# Reading a minibinder's interface with Peroxiredoxin-2

The target is Peroxiredoxin-2: MKPYEAWVKENKMASGNACIGKTAPDFQATAVVDGAFKQLKLSDYRGKYVVLFFYPLDFTFVCPTEIIAFSERAEEFRKLNCEVVGASVDSHFTHLAWINTPRKEGGLGQLNIPLVADLTHSIAADYGVLKEDEGIAYRGLFIIDNKGILRQITVNDLPVGRSVDETLRLVQAFQHTDKHGEVCPAGWSPGSDTIKPTVKDSKEYFSKQN

The starting design is a 70-residue minibinder: SEAEAERMRTIREIIALLRSIVREMRRLIRRIKEAGGDERERARLRIRLYRAAARFIGTSMVLIDVILAQ

Predicted complex (target, then binder):
Amino acid sequence: MKPYEAWVKENKMASGNACIGKTAPDFQATAVVDGAFKQLKLSDYRGKYVVLFFYPLDFTFVCPTEIIAFSERAEEFRKLNCEVVGASVDSHFTHLAWINTPRKEGGLGQLNIPLVADLTHSIAADYGVLKEDEGIAYRGLFIIDNKGILRQITVNDLPVGRSVDETLRLVQAFQHTDKHGEVCPAGWSPGSDTIKPTVKDSKEYFSKQN
Amino acid sequence: SEAEAERMRTIREIIALLRSIVREMRRLIRRIKEAGGDERERARLRIRLYRAAARFIGTSMVLIDVILAQ
């Protein structure tokens, strides 16, 4: 292998990327869990779905609503055997300070989800959401299945938050296809018809639509 | 003890974070002064300064809790 090709491979491998259909990049980092500092390792979540979402910075006055929405609806995910985990580049001390700040003062208040401290920015970089010129994360959201395989990626620019309802819908859709082997059509919601992945069985679905 | 050593390490880490927040605030104050009549930039920088101040206060409360822990 020529030196140029070896250099290219090393640089590509060092940048790491989250790829649908592959194992999500693992990490171990300090997180705030129920007001305490705890080591959180993504691979410890095998057997459960994980929604990992990034947000740009702690102590922004506009953005706690997204984190609070996921936290207040964490039980809906847990009923689906799914855990929700938030992350930003701020330290676990900053996370705890924000959690201890009352919501009426721009804080998060108590949370029902962990907040991971991505101090080295390596988690955001591995997931392809690091805005390097500012050292913050884009609003990335990643659905990782119970085998640790990345199934869905959403990345929004800084000013637009993510939907808890859409995230719940996607988790349920992937779990449905995992269990039944059927295809969820566009805009599917729980309880709607699905398409079986054979020519014969798919015709049953399309017949009902007419 | 091992627990006391870890607590002292944590205190030093929080103090280091507080110092970094003060440096950030000083940089932001300098940039606000340098922005002159650019009202949009001054407003943007003031929002960042208020964020840094809120972080400082919240982080100081965490430090106090760690210092007072048994």
């Amino acid at each position: 292998m020529k030196p140029y090709e070896a250099w290219v491979k090393e640089n590509k491998m060092a940048s790491g990327n989250a790829c649908i259909g592959k194992t999500a990049p693992d990490f171990q980092a300090t997180a705030v869990v129920d007001g305490a500092f705890k080591q959180l390792k993504l691979s410890d979540y095998r057997g459960k779905y994980v929604v990992l979402f990034f947000y740009p910075l702690d102590f922004t006055f506009v953005c706690p609503t997204e984190i609070i929405a996921f936290s207040e609806r964490a039980e809906e995910f847990r009923k689906l055997n799914c855990e929700v985990v938030g992350a930003s580049v701020d330290s676990h001390f900053t996370h705890l300070a924000w959690i201890n700040t009352p919501r009426k003062e721009g804080g998060l208040g108590q949370l029902n989800i962990p907040l991971v401290a991505d101090l080295t920015h390596s988690i955001a970089a591995d997931y392809g959401v690091l805005k390097e010129d500012e050292g913050i994360a884009y609003r990335g959201l990643f659905i990782i299945d119970n085998k640790g395989i990345l199934r869905q990626i959403t990345v929004n620019d800084l000013p637009v938050g993510r939907s808890v309802d859409e995230t719940l819908r996607l988790v349920q859709a992937f779990q449905h296809t995992d269990k039944h082997g059927e295809v969820c059509p566009a805009g599917w919601s729980p309880g709607s018809d699905t398409i079986k992945p054979t020519v014969k069985d798919s015709k049953e679905y399309f017949s009902k639509q007419n | 003890s091992e627990a006391e050593a870890e607590r002292m390490r944590t205190i030093r880490e929080i103090i280091a974070l507080l110092r970094s927040i003060v440096r950030e605030m000083r940089r932001l104050i300098r940039r606000i002064k340098e922005a002159g009549g650019d009202e949009r930039e001054r407003a943007r920088l003031r929002i960042r300064l208020y964020r840094a101040a809120a972080r400082f206060i919240g982080t100081s409360m965490v430090l106090i809790d760690v210092i007072l822990a048994q």

The site has a helical part, which presents target Phe93, Thr94 and Ala97, and a loop part, which includes target Leu57 through Phe61, Asp90 and Ser91. The binder's first helix gathers Thr10, Glu13, Ile14 and Leu17 around target Phe93. Its second helix brings Arg51, Ala54 and Arg55 against target Phe59, while binder Val62 rests on the target helix.

All structures here are computed, and each effect on binding reflects a calculated assessment of the interface, not an experiment. Every design is made from the best one so far, called the template, and compared with it.

## 1. T10L/E13W

Binder Thr10 and Glu13, on the first helix, both lie against target Phe93. Swapping them for leucine and tryptophan is strongly disfavored by the calculation.

The binder can no longer be placed reliably, so there are no new contacts to read. Hydrophobic side chains might seem natural partners for a phenyl ring, but these may be too bulky here. Neither swap can be blamed alone.

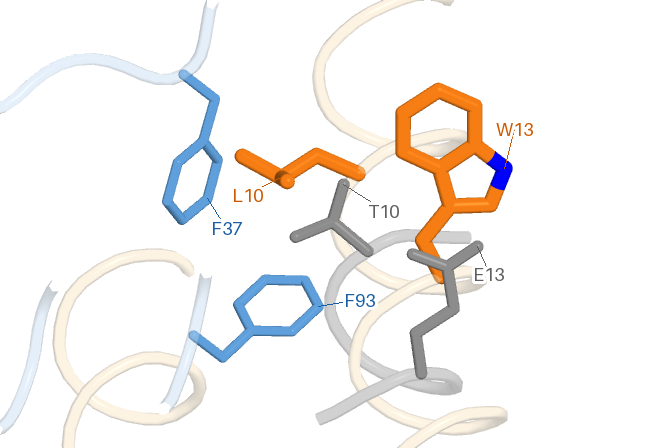
T10L/E13W near target Phe37 and Phe93, with old side chains in gray, new ones in orange and target residues in blue. The close-ups each come from a single predicted structure, whose polar contacts are dashed; the text counts only contacts that most of the models share.

## 2. I14T

Binder Ile14, another first-helix neighbor of target Phe93, becomes the smaller, more polar threonine. This design is predicted to bind worse.

Its position on the target is uncertain. Threonine keeps isoleucine's branched shape but offers less hydrocarbon surface, so it probably covers the ring less well.

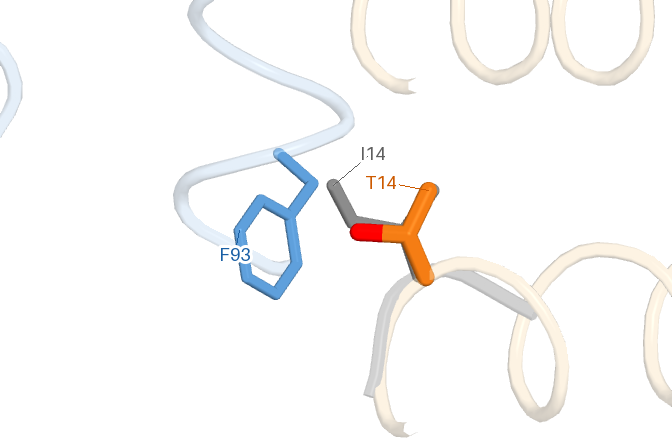
I14T overlaid on the template's pose, beside target Phe93.

## 3. E13V/V62K

Binder Glu13 touches target Phe93, and binder Val62, on the second helix, touches target Leu96 and Ala97. With valine and lysine in their respective places, the modelled interface deteriorates sharply.

No dependable pose emerges. Pressing a charged lysine against a nonpolar patch is a plausible cost, although the loss of the glutamate may also matter.

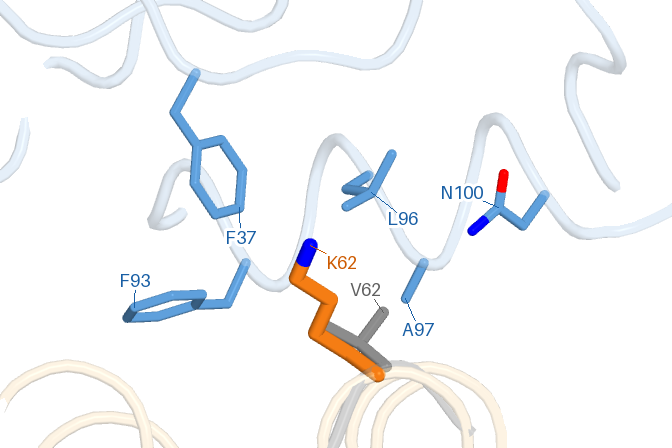
V62K overlaid on the template's pose, near target Phe93, Leu96, Ala97 and Asn100.

## 4. E13W/I14F/R51W

Aromatic rings replace binder Glu13 and Ile14, both beside target Phe93, and binder Arg51. That second-helix arginine lies against target Leu57 and Phe59, hydrogen-bonds to the Asp58 backbone and forms a salt bridge with Asp90. Predicted binding is far worse.

The calculation settles on no trustworthy arrangement. Tryptophan cannot form the salt bridge, and the large rings may crowd the site, but these effects cannot be separated.

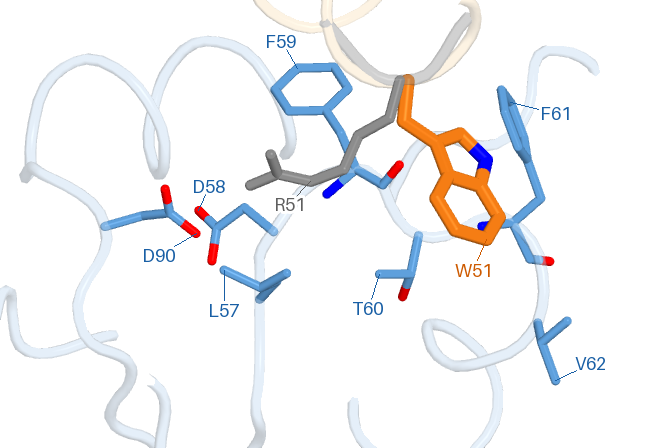
R51W overlaid on the template's pose, near target Leu57, Asp58, Phe59 and Asp90.

## 5. A54R

Binder Ala54, on the second helix, touches only target Phe59. Swapping it for arginine is computed to be highly favorable, and this design becomes the template.

Arg54 keeps that contact and hydrogen-bonds to the backbone of target Phe59, Glu105 and Gly106. The likely explanation is reach: a long side chain tipped with hydrogen-bond donors can find carbonyl oxygens that a methyl group cannot use.

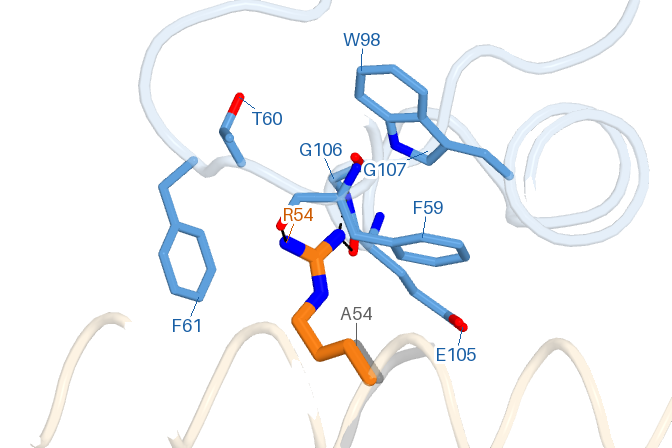
A54R among target Phe59, Phe61, Glu105 and Gly106.

## 6. L17M/Y50A/R55F

In the template, binder Leu17 meets target Phe93, and binder Tyr50 meets target Phe61. Binder Arg55 lies against target Phe59 and Thr94 and pairs with Asp90. Changing them to methionine, alanine and phenylalanine is heavily disfavored by the calculation.

The binder adopts a different pose. Its Met17 moves to target Met1, Pro3, Tyr4 and Trp7, its Phe55 meets target Tyr4, Ser91, Phe93 and Leu119, and its Ala50 has no lasting partner. Removing an aromatic contact and a salt bridge together may have cost the second helix its hold on the loops.

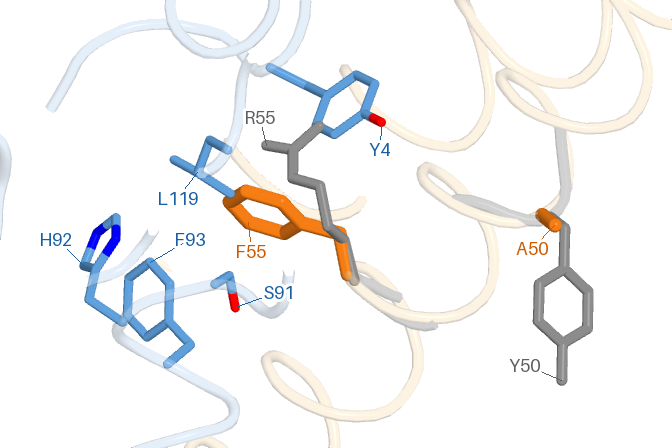
R55F and Y50A, with the old binder overlaid on the new pose and target Tyr4, Ser91, Phe93 and Leu119 drawn.

## 7. I21L/R51E/R54M

Binder Ile21, which has no consistent target contact, becomes leucine. Glutamate replaces binder Arg51, the partner of target Asp90, and methionine replaces binder Arg54, which bonds to the target backbone. The combination is predicted to bind worse.

The pose shifts. Binder Glu51 lies along target Phe59, Thr60 and Phe61, bonding to the Phe61 backbone, and binder Arg48 gains a salt bridge with target Glu134. Binder Met54 still touches target Phe59 but makes none of arginine's hydrogen bonds, a loss that may outweigh the gains in this setting.

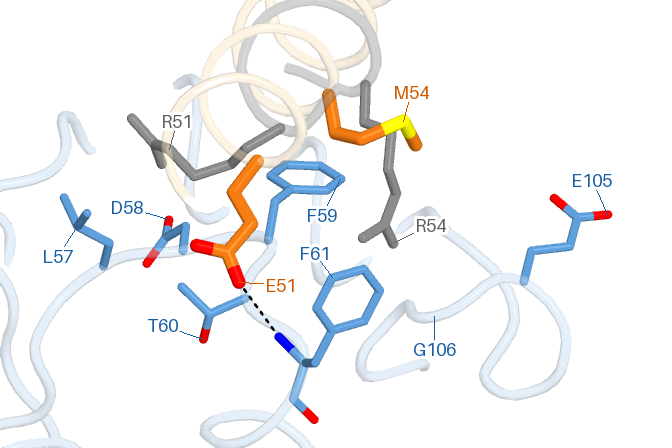
R51E and R54M beside target Leu57 through Phe61, Glu105 and Gly106.

## 8. R51Y/R54M

The same binder arginines, which both touch target Phe59 and bond to the target backbone, now become tyrosine and methionine. The modelled interface deteriorates greatly.

Binder Tyr51 covers target Phe59, Thr60 and Phe61 without a hydrogen bond, and binder Met54 touches only target Phe59. New salt bridges from binder Arg44 and Arg48 to target Glu134 do not compensate. Packing alone seems insufficient when both positions give up their polar bonds.

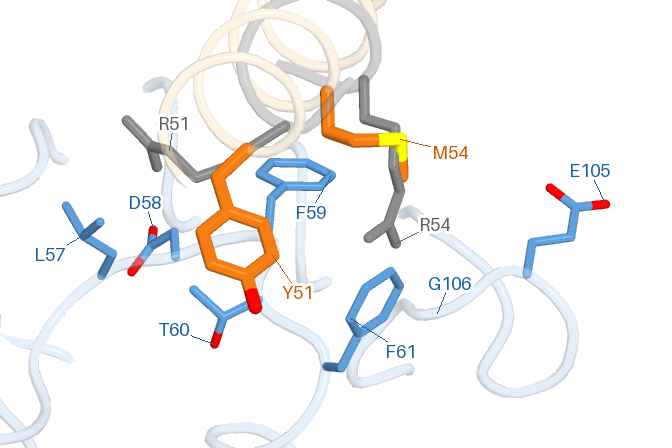
R51Y/R54M beside target Leu57 through Phe61, Glu105 and Gly106.

## 9. L28Y/R51E

Binder Leu28, a first-helix residue without a regular target partner, becomes tyrosine. Binder Arg51, which engages target Leu57, Asp58, Phe59 and Asp90, becomes glutamate. The calculation favors the pair, and both swaps join Arg54 in the template.

Binder Glu51 lies along target Phe59, Thr60 and Phe61 and bonds to the Phe61 backbone, presumably at its amide NH. Binder Arg44 and Arg48 pair with target Glu134, and binder Leu17 reaches target Ser91, while contacts with target Glu105 and Leu96 drop away. Because Tyr28 also lacks a steady contact, Glu51 is the likelier contributor, though this design does not isolate it.

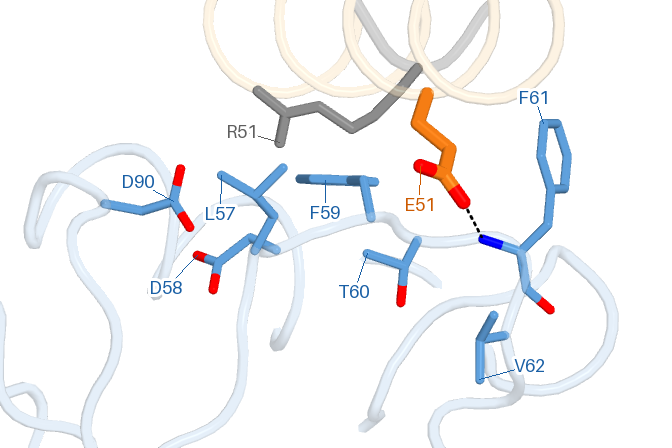
R51E near target Asp58, Phe59, Thr60, Phe61 and Asp90.

## 10. E51N/R54Q

Binder Glu51 bonds to the backbone of target Phe61, and binder Arg54 to that of target Phe59 and Gly106. Replacing them with asparagine and glutamine is computed to be very unfavorable.

Both new side chains still touch target Phe59, but those backbone bonds vanish, as does one from binder Arg55 to target Asp58. The neutral amides can form hydrogen bonds in principle, but may be too short to do so here.

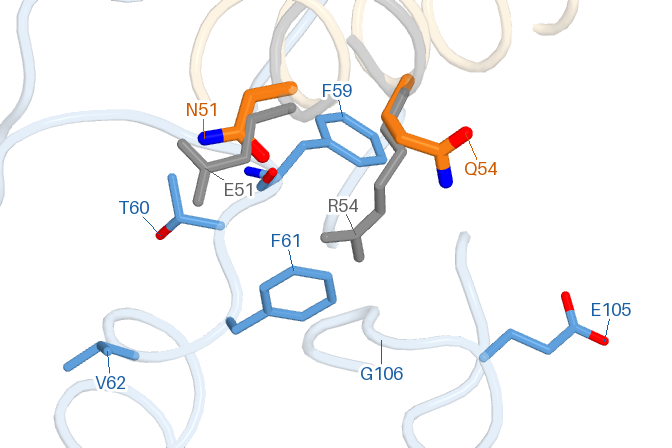
E51N/R54Q near target Phe59, Thr60, Phe61 and Gly106.

## 11. E51M

Methionine takes the place of binder Glu51, which runs along target Phe59, Thr60 and Phe61. The design is predicted to bind much worse.

Met51 touches only target Thr60 and makes no backbone bond. Hydrogen bonds from binder Arg55 to target Asp58 and from binder Thr59 to target Thr94 also disappear, although binder Arg54 regains target Glu105. This suggests that the carboxylate helps seat the whole second helix.

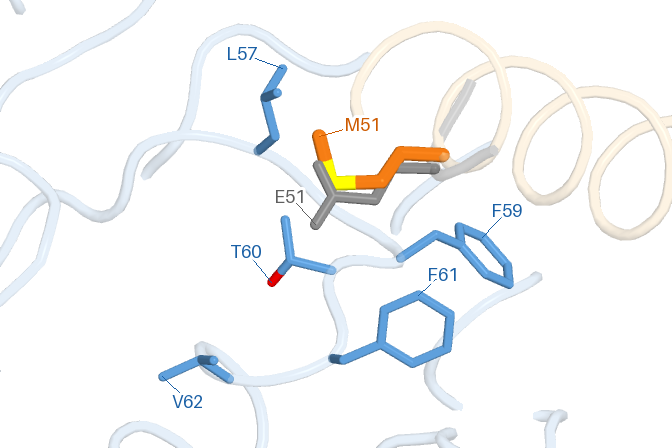
E51M beside target Leu57, Phe59, Thr60 and Phe61.

## 12. E51D

Aspartate keeps the charge of binder Glu51 while shortening the side chain that reaches the target Phe61 backbone. The swap is disfavored by the calculation.

Asp51 touches target Phe59 and Thr60 but loses Phe61, and a restored bond from binder Arg54 to target Glu105 does not make up for it. The penalty is milder than methionine's, suggesting that charge helps but the full benefit needs glutamate's length.

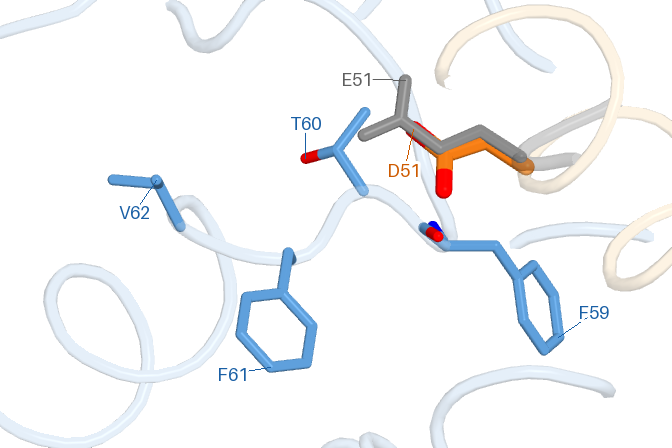
E51D beside target Phe59, Thr60 and Phe61.

## 13. E13Q/E51D

Binder Glu13, against target Phe93, becomes glutamine, and binder Glu51, bonded to target Phe61, again becomes aspartate. The modelled interface deteriorates.

Gln13 only grazes the target ring, and Asp51 again misses target Phe61. Since E51D alone gives a similar outcome, the glutamine shows no clear effect of its own.

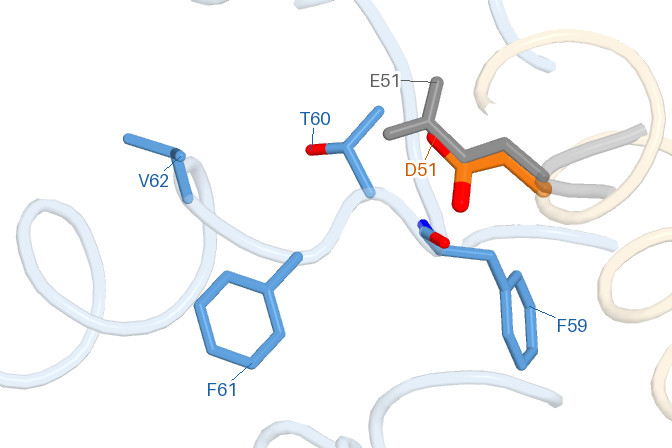
The E51D swap of this pair, with target Phe59, Thr60 and Phe61.

## 14. R54M/R55S/V62F

Binder Arg54 bonds to target Phe59 and Gly106, binder Arg55 engages target Asp58, Phe59, Asp90 and Thr94, and binder Val62 rests on target Ala97. Swapping in methionine, serine and phenylalanine is computed to be strongly unfavorable.

The model gives no reliable placement. Serine is probably too short to stand in for Arg55, and phenylalanine may not fit where valine sat, but the individual costs are unknown.

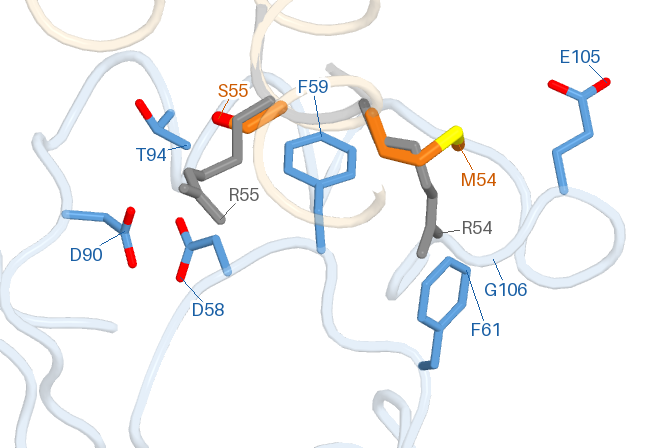
R55S and R54M near target Asp58, Phe59, Asp90, Thr94 and Gly106.

## 15. L17V/R48Q/R54M

Binder Leu17 touches target Ser91 and Phe93, binder Arg48 pairs with target Glu134, and binder Arg54 bonds to target Phe59 and Gly106. With valine, glutamine and methionine in their places, the design is predicted to bind better, and all three swaps are kept.

Val17 retains target Ser91, Gln48 merely brushes target Glu134, and Met54 rests on target Phe59. The salt bridges of binder Arg44 and Arg55 are also lost. These contacts do not explain the improvement, and no single swap can take the credit.

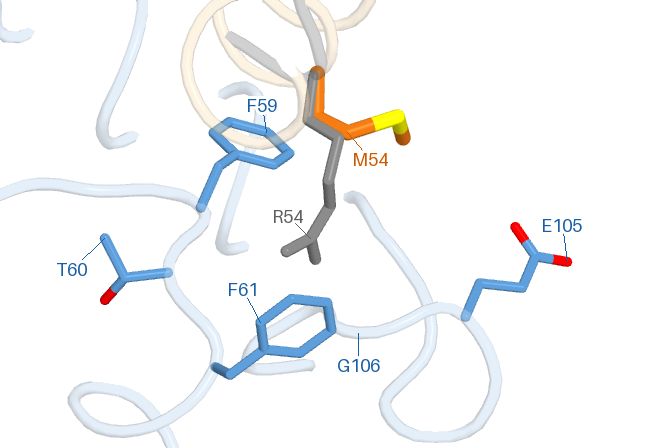
R54M beside target Phe59, Phe61, Glu105 and Gly106.

## What the predictions favor at this site

Design 15 is the best overall. It carries L17V/L28Y/R48Q/R51E/A54M relative to the start, has a confidently modelled interface and is predicted to bind far better than the starting design.

Its sequence is: SEAEAERMRTIREIIAVLRSIVREMRRYIRRIKEAGGDERERARLRIQLYEAAMRFIGTSMVLIDVILAQ

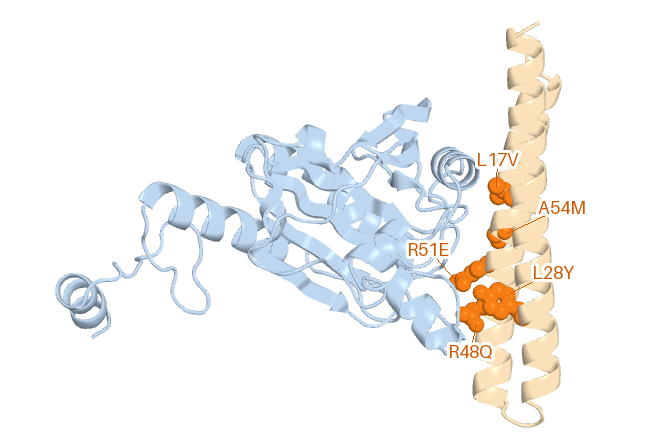
The final complex, with the target in pale blue, the binder in pale orange and side chains that differ from the start as orange spheres.

Along the target's Leu57 to Phe61 loop, the predictions favor packing combined with hydrogen bonds to the backbone. Binder Ile47 and Tyr50 supply nonpolar surface for target Phe61. Glutamate at binder position 51 reaches that residue's backbone and is preferred to aspartate or methionine. Binder Arg55 bonds to the target Asp58 backbone and appears worth keeping, although it is only ever replaced alongside other swaps.

At binder position 54, a long side chain against target Phe59 is favored. Arginine is computed to be far better than alanine. Methionine appears in both favored and disfavored combinations, so its own value is unresolved.

On the target helix, the favored arrangement keeps binder Thr10, Glu13 and a hydrophobic Ile14 around target Phe93, the hydroxyl of binder Thr59 near target Thr94, and a compact binder Val62 on target Ala97.

The calculations argue against a small polar residue at binder position 14, and against combinations that crowd target Phe93 with large rings, put lysine or phenylalanine at binder position 62, or remove the backbone bonds of binder positions 51 and 54 together. Extra salt bridges are a poor guide here, since they appear in disfavored designs and the best design does without them.